Substitutions in a minibinder against the bacterial ribonuclease P protein

Target, the protein component of ribonuclease P: MAPHNFPKAERIRERQEFTEIFNHARKTHSSHLILFRRSNSRQSARVGITASRKVGIAVVRNRIKRLIREYYRHHKADFISGFDYSLVVKKSFSRLSRSAAEDELKAILAKSLRSKSSIVA

Starting binder, 72 residues: NRESLRRLRRAFARAMFMMKNDAGSPAERREVAREMKEPIKVLRKDSDPELRELAEIFLDIAEMVDPDFLSQ

Modelled complex:
């Protein structure tokens, strides 16, 4: 839930970011995740994680974010430098064991490399 | 269809904002999902299997933003 004083300019900026994802990101999904991947102007990969309150309470959401960030640190070869990765976590991901969650991440990242699902408007 | 994609893009950005920030009333969420419905139907019938897969991704988004999406 956005705070009651969420600034208008910040809301516009966030919506513009999602518009760019729509236009330029390669889009992939699985049973437990949705992944958007798009180029950035950096020399590194970046990982963003969306885990809404429907996924679980704050403790659960923070555990998921930590798991995904740890995966990134230990599996950098699965990520392409110069790309931003935006992961949307489905509620069913929260029920996976650590091993199954890591397998799911590996699988969706591999699937993203094969996907051509990009829409330019 | 350029107009359908423009409507889908606008609704997608709103849906993602709502999910990230846990925002939007039930009525606002229903409206956003409704705006996605026709463009998703068009993409699901496309001859290109990649576009059909994109439609499934947008279906996931619509269902996440409005749980009653498919029952309408």
């Amino acid at each position: 839930m956005a705070p009651h004083n969420f600034p208008k300019a910040e809301r516009i900026r966030e919506r513009q970011e999602f518009t760019e994802i729509f236009n330029h990101a390669r889009k992939t999904h699985s049973s437990h995740l949705i992944l958007f991947r798009r180029s950035n102007s950096r020399q590194s990969a970046r990982v963003g994680i969306t885990a809404s309150r429907k996924v679980g309470i704050a403790v659960v959401r923070n555990r998921i974010k930590r798991l995904i960030r740890e995966y990134y640190r230990h599996h950098k070869a699965d990520f392409i430098s110069g790309f931003d990765y935006s992961l949307v976590v489905k509620k069913s991901f929260s029920r996976l064991s650590r091993s199954a969650a890591e397998d799911e991440l590996k699988a969706i990242l591999a699937k993203s490399l094969r996907s051509k699902s990009s829409i330019v408007a | 269809n350029r107009e359908s994609l423009r409507r889908l893009r606008r609704a997608f950005a709103r849906a993602m904002f709502m999910m990230k920030n846990d925002a939007g009333s039930p009525a606002e969420r229903r409206e956003v999902a409704r705006e996605m419905k026709e463009p998703i139907k068009v993409l699901r019938k496309d001859s290109d299997p990649e576009l059909r897969e994109l439609a499934e991704i947008f279906l996931d988004i619509a269902e996440m933003v409005d749980p009653d999406f498919l029952s309408q």

The site spans a target helix bearing Glu14, Phe18 and Phe22, and strands bearing His29, Ile34, Phe36 and Val88, with Arg53, Lys90 and Ile119 nearby. The binder meets it with its first and third helices. All structures and outcomes here are computed predictions, not laboratory measurements. Each mutant carries substitutions in the binder and is made from, and compared with, the best design so far.

1. Do R9Q and M64E make the binder stick better? Arg9, in the first helix, touches target Thr19 and Phe22 and hydrogen-bonds to Asn23; Met64, in the third, touches target Val88. No, predicted binding is far worse. Gln9 keeps only Phe22, and Glu64 leaves Val88 for target Arg53. Lost nonpolar packing at either position may be responsible.

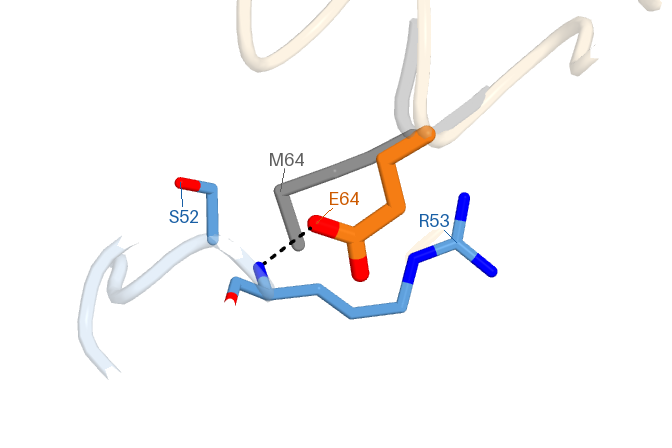
M64E near target Ser52 and Arg53, with the old binder laid onto the new pose (old side chain gray, new orange, target residues blue). Throughout, dashed lines are the polar contacts of just the one model drawn; the text counts only contacts that most of the models share.

2. Could F12S and R29Y give a tighter hold? Phe12, in the first helix, sits among target Phe18, Ile21, Phe22 and Phe36; Arg29, in the second, has no lasting contact. No, the modelled hold is far looser. Ser12 reaches only Phe22, while Tyr29 finds target Lys54. A small polar serine probably leaves the hydrophobic pocket unfilled.

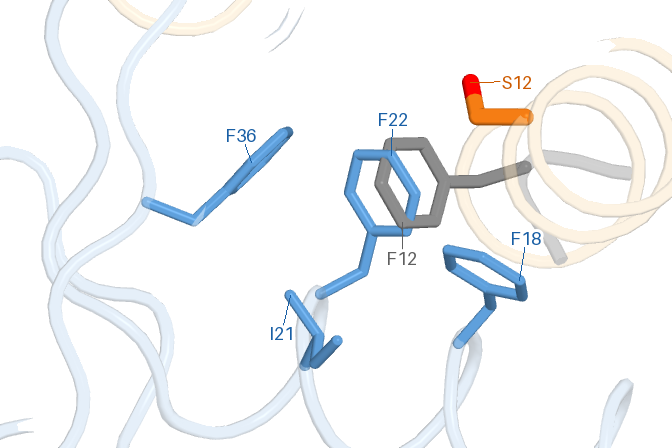
F12S among target Phe18, Ile21, Phe22 and Phe36.

3. Do L8Q and R9I make a better or a worse binder? Leu8 and Arg9 both lean on target Phe22, and Arg9 also engages Thr19 and Asn23. A far worse binder is predicted. Gln8 makes no steady contact, and Ile9 keeps the packing but cannot hydrogen-bond to Asn23. Either loss could matter.

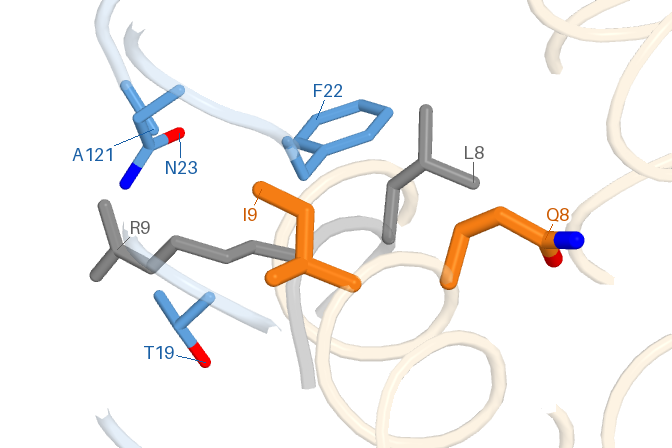
R9I and L8Q beside target Thr19, Phe22 and Asn23.

4. What do M16Q and M64F do to the strength of the complex? These methionines reach target Val88 from the first and third helices, and Met16 also touches Phe18. The modelled complex is greatly weakened. Gln16 keeps only Phe18, while Phe64 meets target Ser52 and Val88. A polar amide may suit this greasy surface poorly, or the rigid ring may disturb the fit.

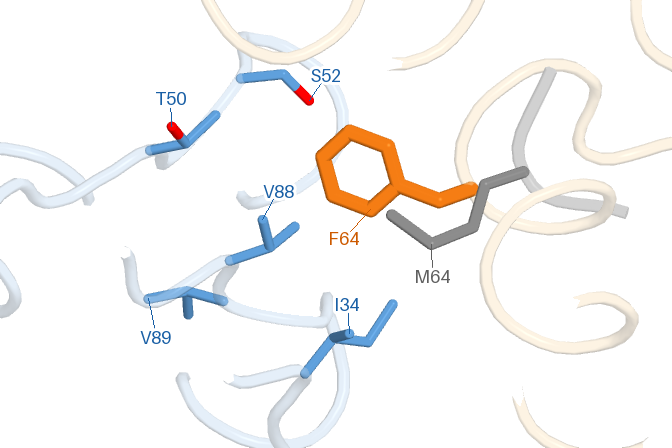
M64F near target Ile34, Ser52 and Val88.

5. How do L8E and M19D look for binding? Leu8 rests on target Phe22, and Met19, further along the first helix, grazes target Ser52. Very poor: predicted binding deteriorates sharply. The mutant cannot be placed reliably, so its contacts are unknown. Putting negative charges near a hydrophobic surface is a plausible cause.

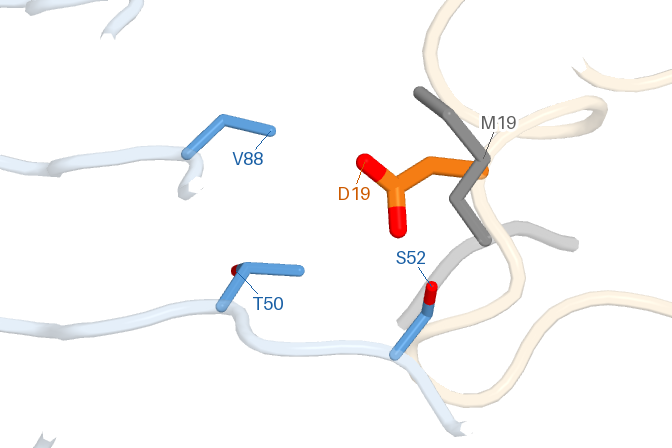
M19D near target Thr50, Ser52 and Val88, with the mutant laid onto the earlier design's pose.

6. Does the mutant with F12W and F17Q lose affinity? Phe12 occupies the aromatic pocket, and Phe17, also in the first helix, lies against target Phe6, Arg11, Glu14, Arg15 and Phe18. Yes, much predicted affinity is lost. No trustworthy pose emerges to explain why. Tryptophan may be too bulky for the pocket, though Gln17 could contribute.

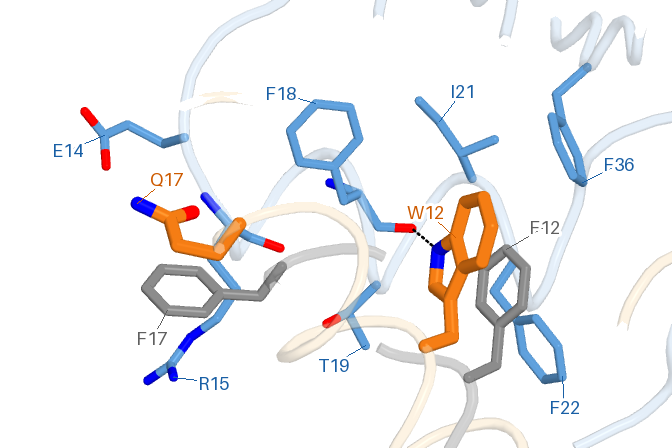
F12W and F17Q near target Glu14, Phe18, Phe22 and Phe36.

7. Do F17A and E53D help the binder stick? Phe17 spreads from target Phe6 to Phe18, while binder Glu53, in the third helix, only brushes target His29 and Lys111. No, predicted binding stays roughly where it was. Ala17 retains Phe18 alone, and Asp53 hydrogen-bonds to His29. Either the ring matters less than its contacts suggest, or the new bond compensates.

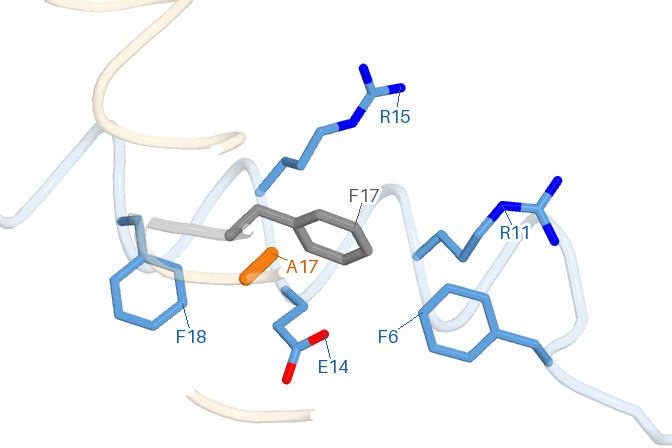
F17A beside target Phe6, Arg11, Glu14, Arg15 and Phe18.

8. Could L54R and I57T tighten the hold? In the third helix, Leu54 contacts target Lys27, Ser117 and Ile119, and Ile57 contacts target Lys27, Thr28 and His29. No, a looser hold is expected. Arg54 hydrogen-bonds to the backbone of target Ser118 but leaves Lys27, and Thr57 trades Thr28 and His29 for target Ile34. Positive charge near Lys27, or thinner coverage of the strand, may outweigh the new bond.

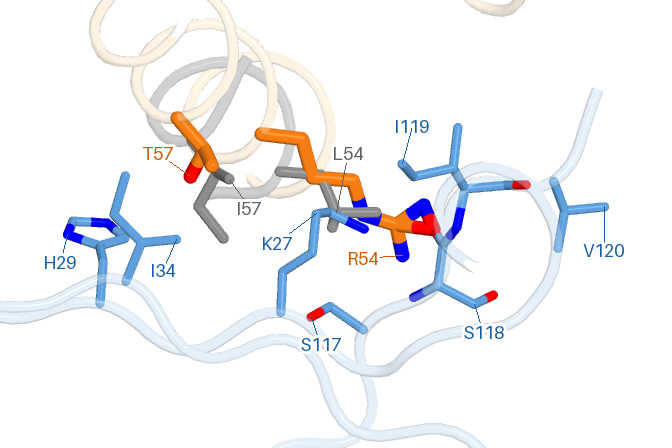
L54R and I57T near target Lys27, His29, Ile34 and Ser118.

9. Is the binder better or worse with R9K and K45A? Arg9 engages target Thr19, Phe22 and Asn23; Lys45, in the second helix, has no steady target partner. It is predicted to be better, and both substitutions are carried forward. Lys9 keeps Thr19 and Phe22 and reaches target Ala121, without the Asn23 bond. Binder Asp22 gains a hydrogen bond to the backbone of target Arg53. Lysine may fit better, or alanine may steady its helix; this pair cannot separate the two.

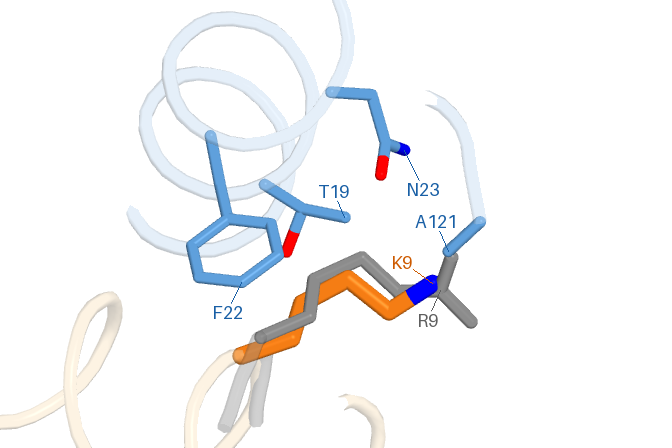
R9K beside target Thr19, Phe22, Asn23 and Ala121.

10. What do K20E and I61F do to the complex? Lys20, late in the first helix, forms a salt bridge with target Glu14 and touches Phe18; Ile61, in the third, rests on target Ile34. They are predicted to weaken it. Glu20 hydrogen-bonds to target Thr50 but loses the bridge, and Phe61 scarcely meets Ile34. Repulsion from Glu14 and a poorly seated ring are both plausible causes.

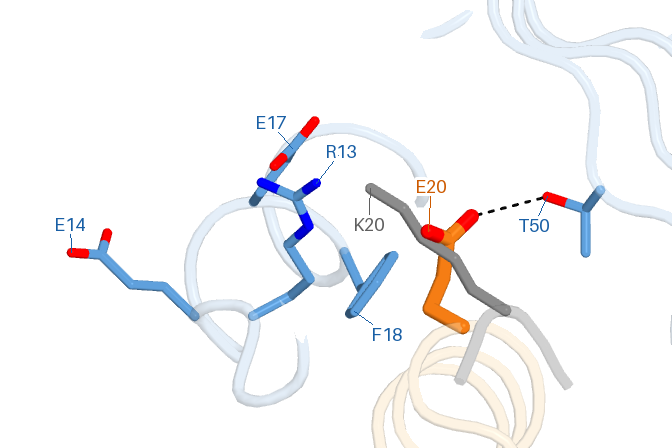
K20E near target Glu14, Glu17, Phe18 and Thr50.

11. How does binding look with A13V and M19L? In the first helix, Ala13 now only skims target Arg15, Phe18 and Thr19, and Met19 grazes target Thr50 and Ser52. Promising: computed binding improves, and this mutant becomes the best design so far. Val13 packs against the residues alanine skimmed, while Leu19 remains marginal. Binder Lys9 gives up Thr19 and hydrogen-bonds to target Asn23. Valine may fill a small gap, although its effect is not isolated from that of Leu19.

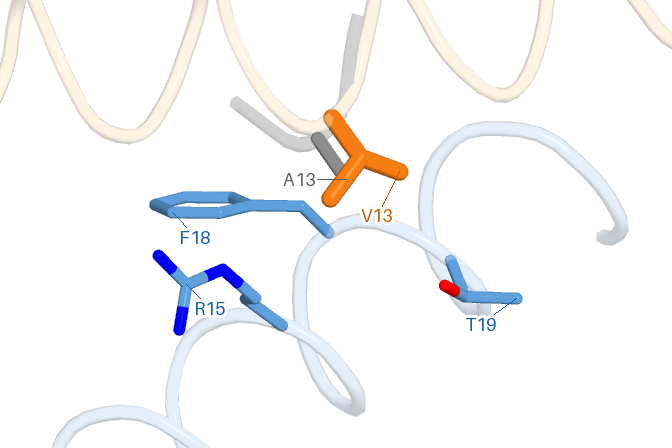
A13V against target Arg15, Phe18 and Thr19.

12. Does the mutant with P26D and M64I lose affinity? Pro26, in the second helix, has no regular contact, and Met64 lies on target Val88 and Lys90. No, predicted affinity is preserved. Asp26 just reaches target Lys54, and Ile64 touches its surroundings only lightly, while binder Ile61 settles on target Ile34. A shorter nonpolar side chain seems adequate at position 64.

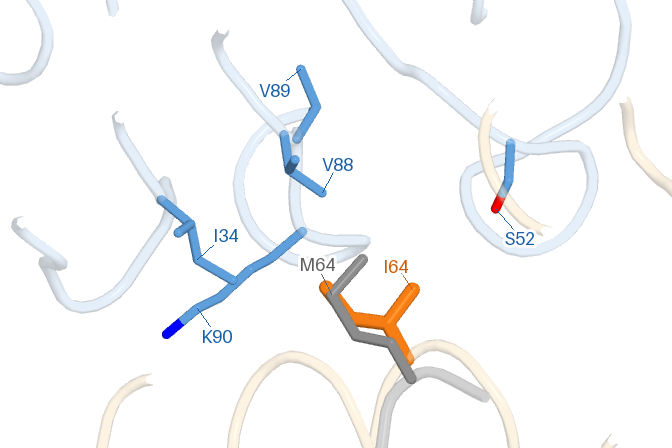
M64I near target Ile34, Ser52, Val88 and Lys90.

13. Does the binder stick better with F17I and M64I? Phe17 currently contacts target Phe6, Arg11 and Phe18, and Met64 contacts target Val88 and Lys90. No, modelled binding is about the same. Ile17 rests on target Arg15 and Phe18, Ile64 again makes only light contact, and binder Lys20 gains a salt bridge with target Glu17. As in mutant 7, the ring at binder position 17 appears replaceable.

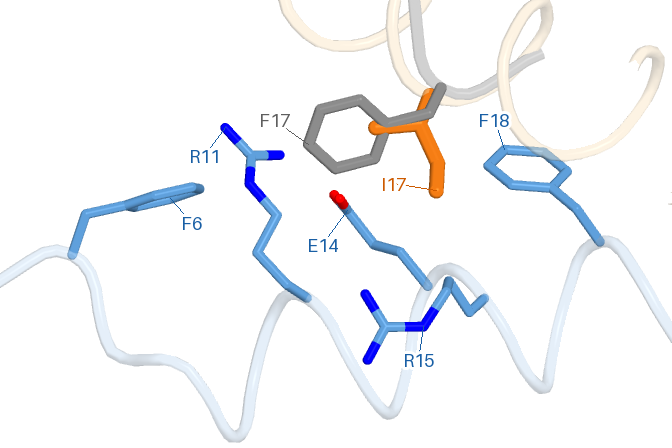
F17I beside target Phe6, Arg11, Arg15 and Phe18.

14. Could F17I and K20A give a tighter hold? Phe17 and Lys20 both touch target Phe18, and Lys20 pairs with target Glu14. No, the predicted hold stays similar. Ile17 again meets target Arg15 and Phe18, and Ala20 keeps only Phe18. The salt bridge thus seems dispensable here, suggesting that mutant 10 suffers from the reversed charge or from I61F.

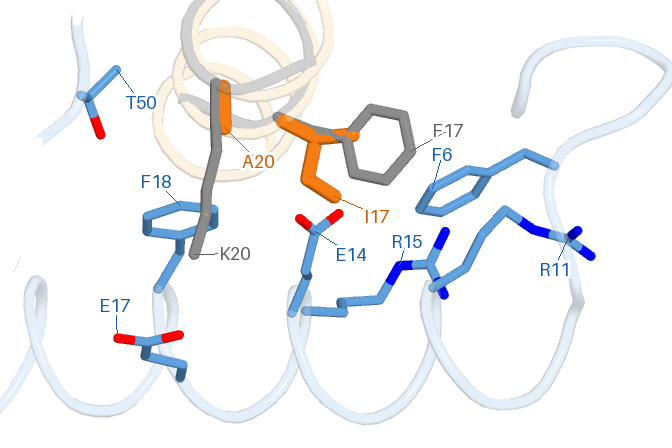
F17I and K20A near target Glu14, Arg15, Glu17 and Phe18.

15. Do K9L and L19S yield a better or a worse binder? Lys9 lies on target Phe22 and hydrogen-bonds to Asn23, while Leu19 brushes target Thr50 and Ser52. The prediction is a far worse binder. Its placement is too uncertain for contacts to explain this. Leucine lacks lysine's charged, hydrogen-bonding tip, and serine may weaken the helix or remove useful nonpolar surface.

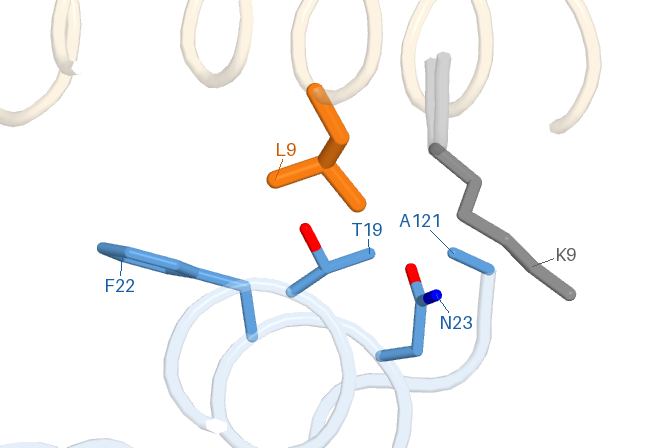
K9L near target Thr19, Phe22, Asn23 and Ala121.

16. What do L19I and E50Q do to the strength of the complex? Leu19 lightly touches target Thr50 and Ser52, and binder Glu50, in the third helix, contacts target Lys116. Nothing notable is predicted. Ile19 stays peripheral, and Gln50 still meets Lys116. The charge at binder position 50 seems unnecessary.

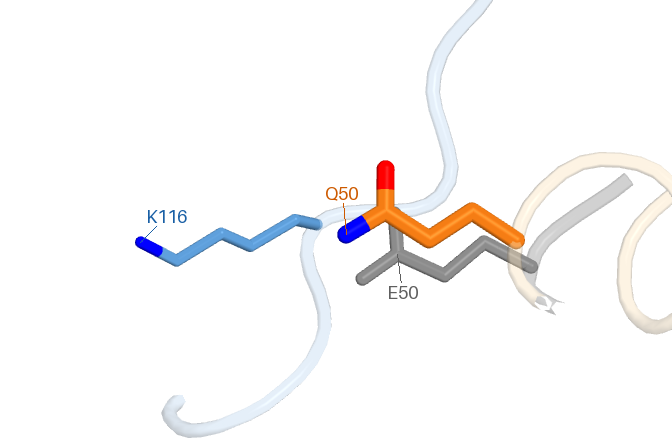
E50Q beside target Lys116.

17. How do F17W and L54H look for binding? Phe17 touches target Phe6, Arg11 and Phe18, and Leu54 touches target Lys27, Ser117 and Ile119. Unremarkable, with computed binding essentially unchanged. Trp17 adds a hydrogen bond to target Glu14, and His54 lies against target Lys27 and Ser118. Both positions may tolerate these rings, or a gain at one may offset a loss at the other.

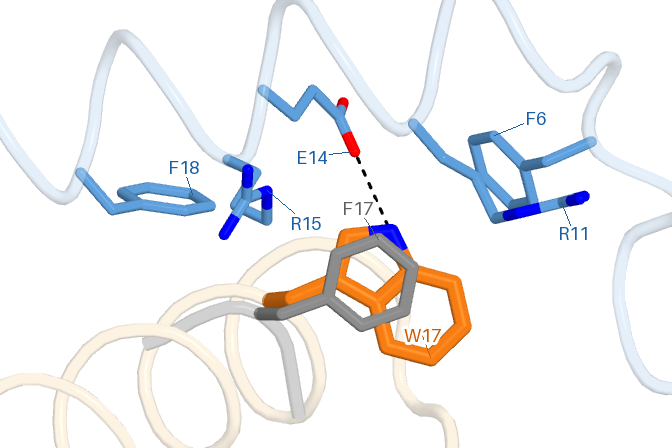
F17W beside target Phe6, Arg11, Glu14 and Phe18.

The best design overall is mutant 11, which carries R9K, A13V, M19L and K45A. Its interface is modelled with confidence, and it is predicted to bind far better than the starting binder.

Final binder: NRESLRRLKRAFVRAMFMLKNDAGSPAERREVAREMKEPIKVLRADSDPELRELAEIFLDIAEMVDPDFLSQ

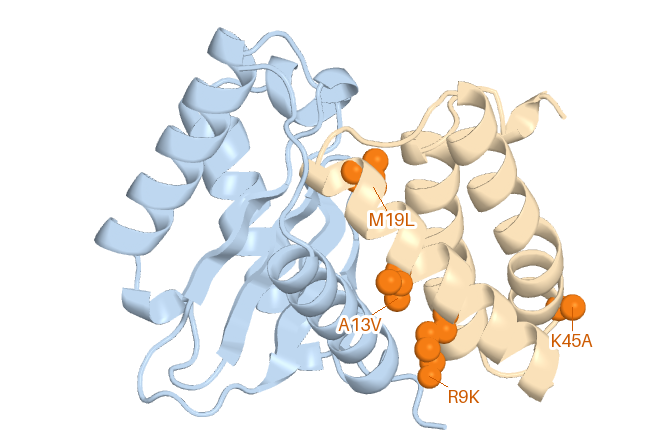
The final complex, with the target pale blue, the binder pale orange and side chains that differ from the start as orange spheres.

The predictions favor a hydrophobic first-helix face against target Phe18, Ile21, Phe22 and Phe36. On the binder, this means leucine at 8, phenylalanine at 12, valine at 13 and methionine at 16. Position 9 does best with lysine or arginine, whose long stem can lie on target Phe22 while the tip reaches Asn23. In the third helix, the favored design keeps nonpolar Leu54, Ile57 and Phe58 around target Lys27, and Asp60 against target His29 and Lys90, although binder positions 58 and 60 are untested.

There is more freedom at binder position 17, where alanine, isoleucine and tryptophan all appear in comparable designs. Alanine at 20, glutamine at 50, histidine at 54 and isoleucine at 19 or 64 also seem acceptable.

The predictions disfavor polar replacements at binder positions 8, 16, 19 and 57, serine or tryptophan at 12, uncharged residues at 9, glutamate at 20 or 64, arginine at 54, and phenylalanine at 61 or 64. Each of these warnings rests on paired substitutions, so some may reflect the accompanying change.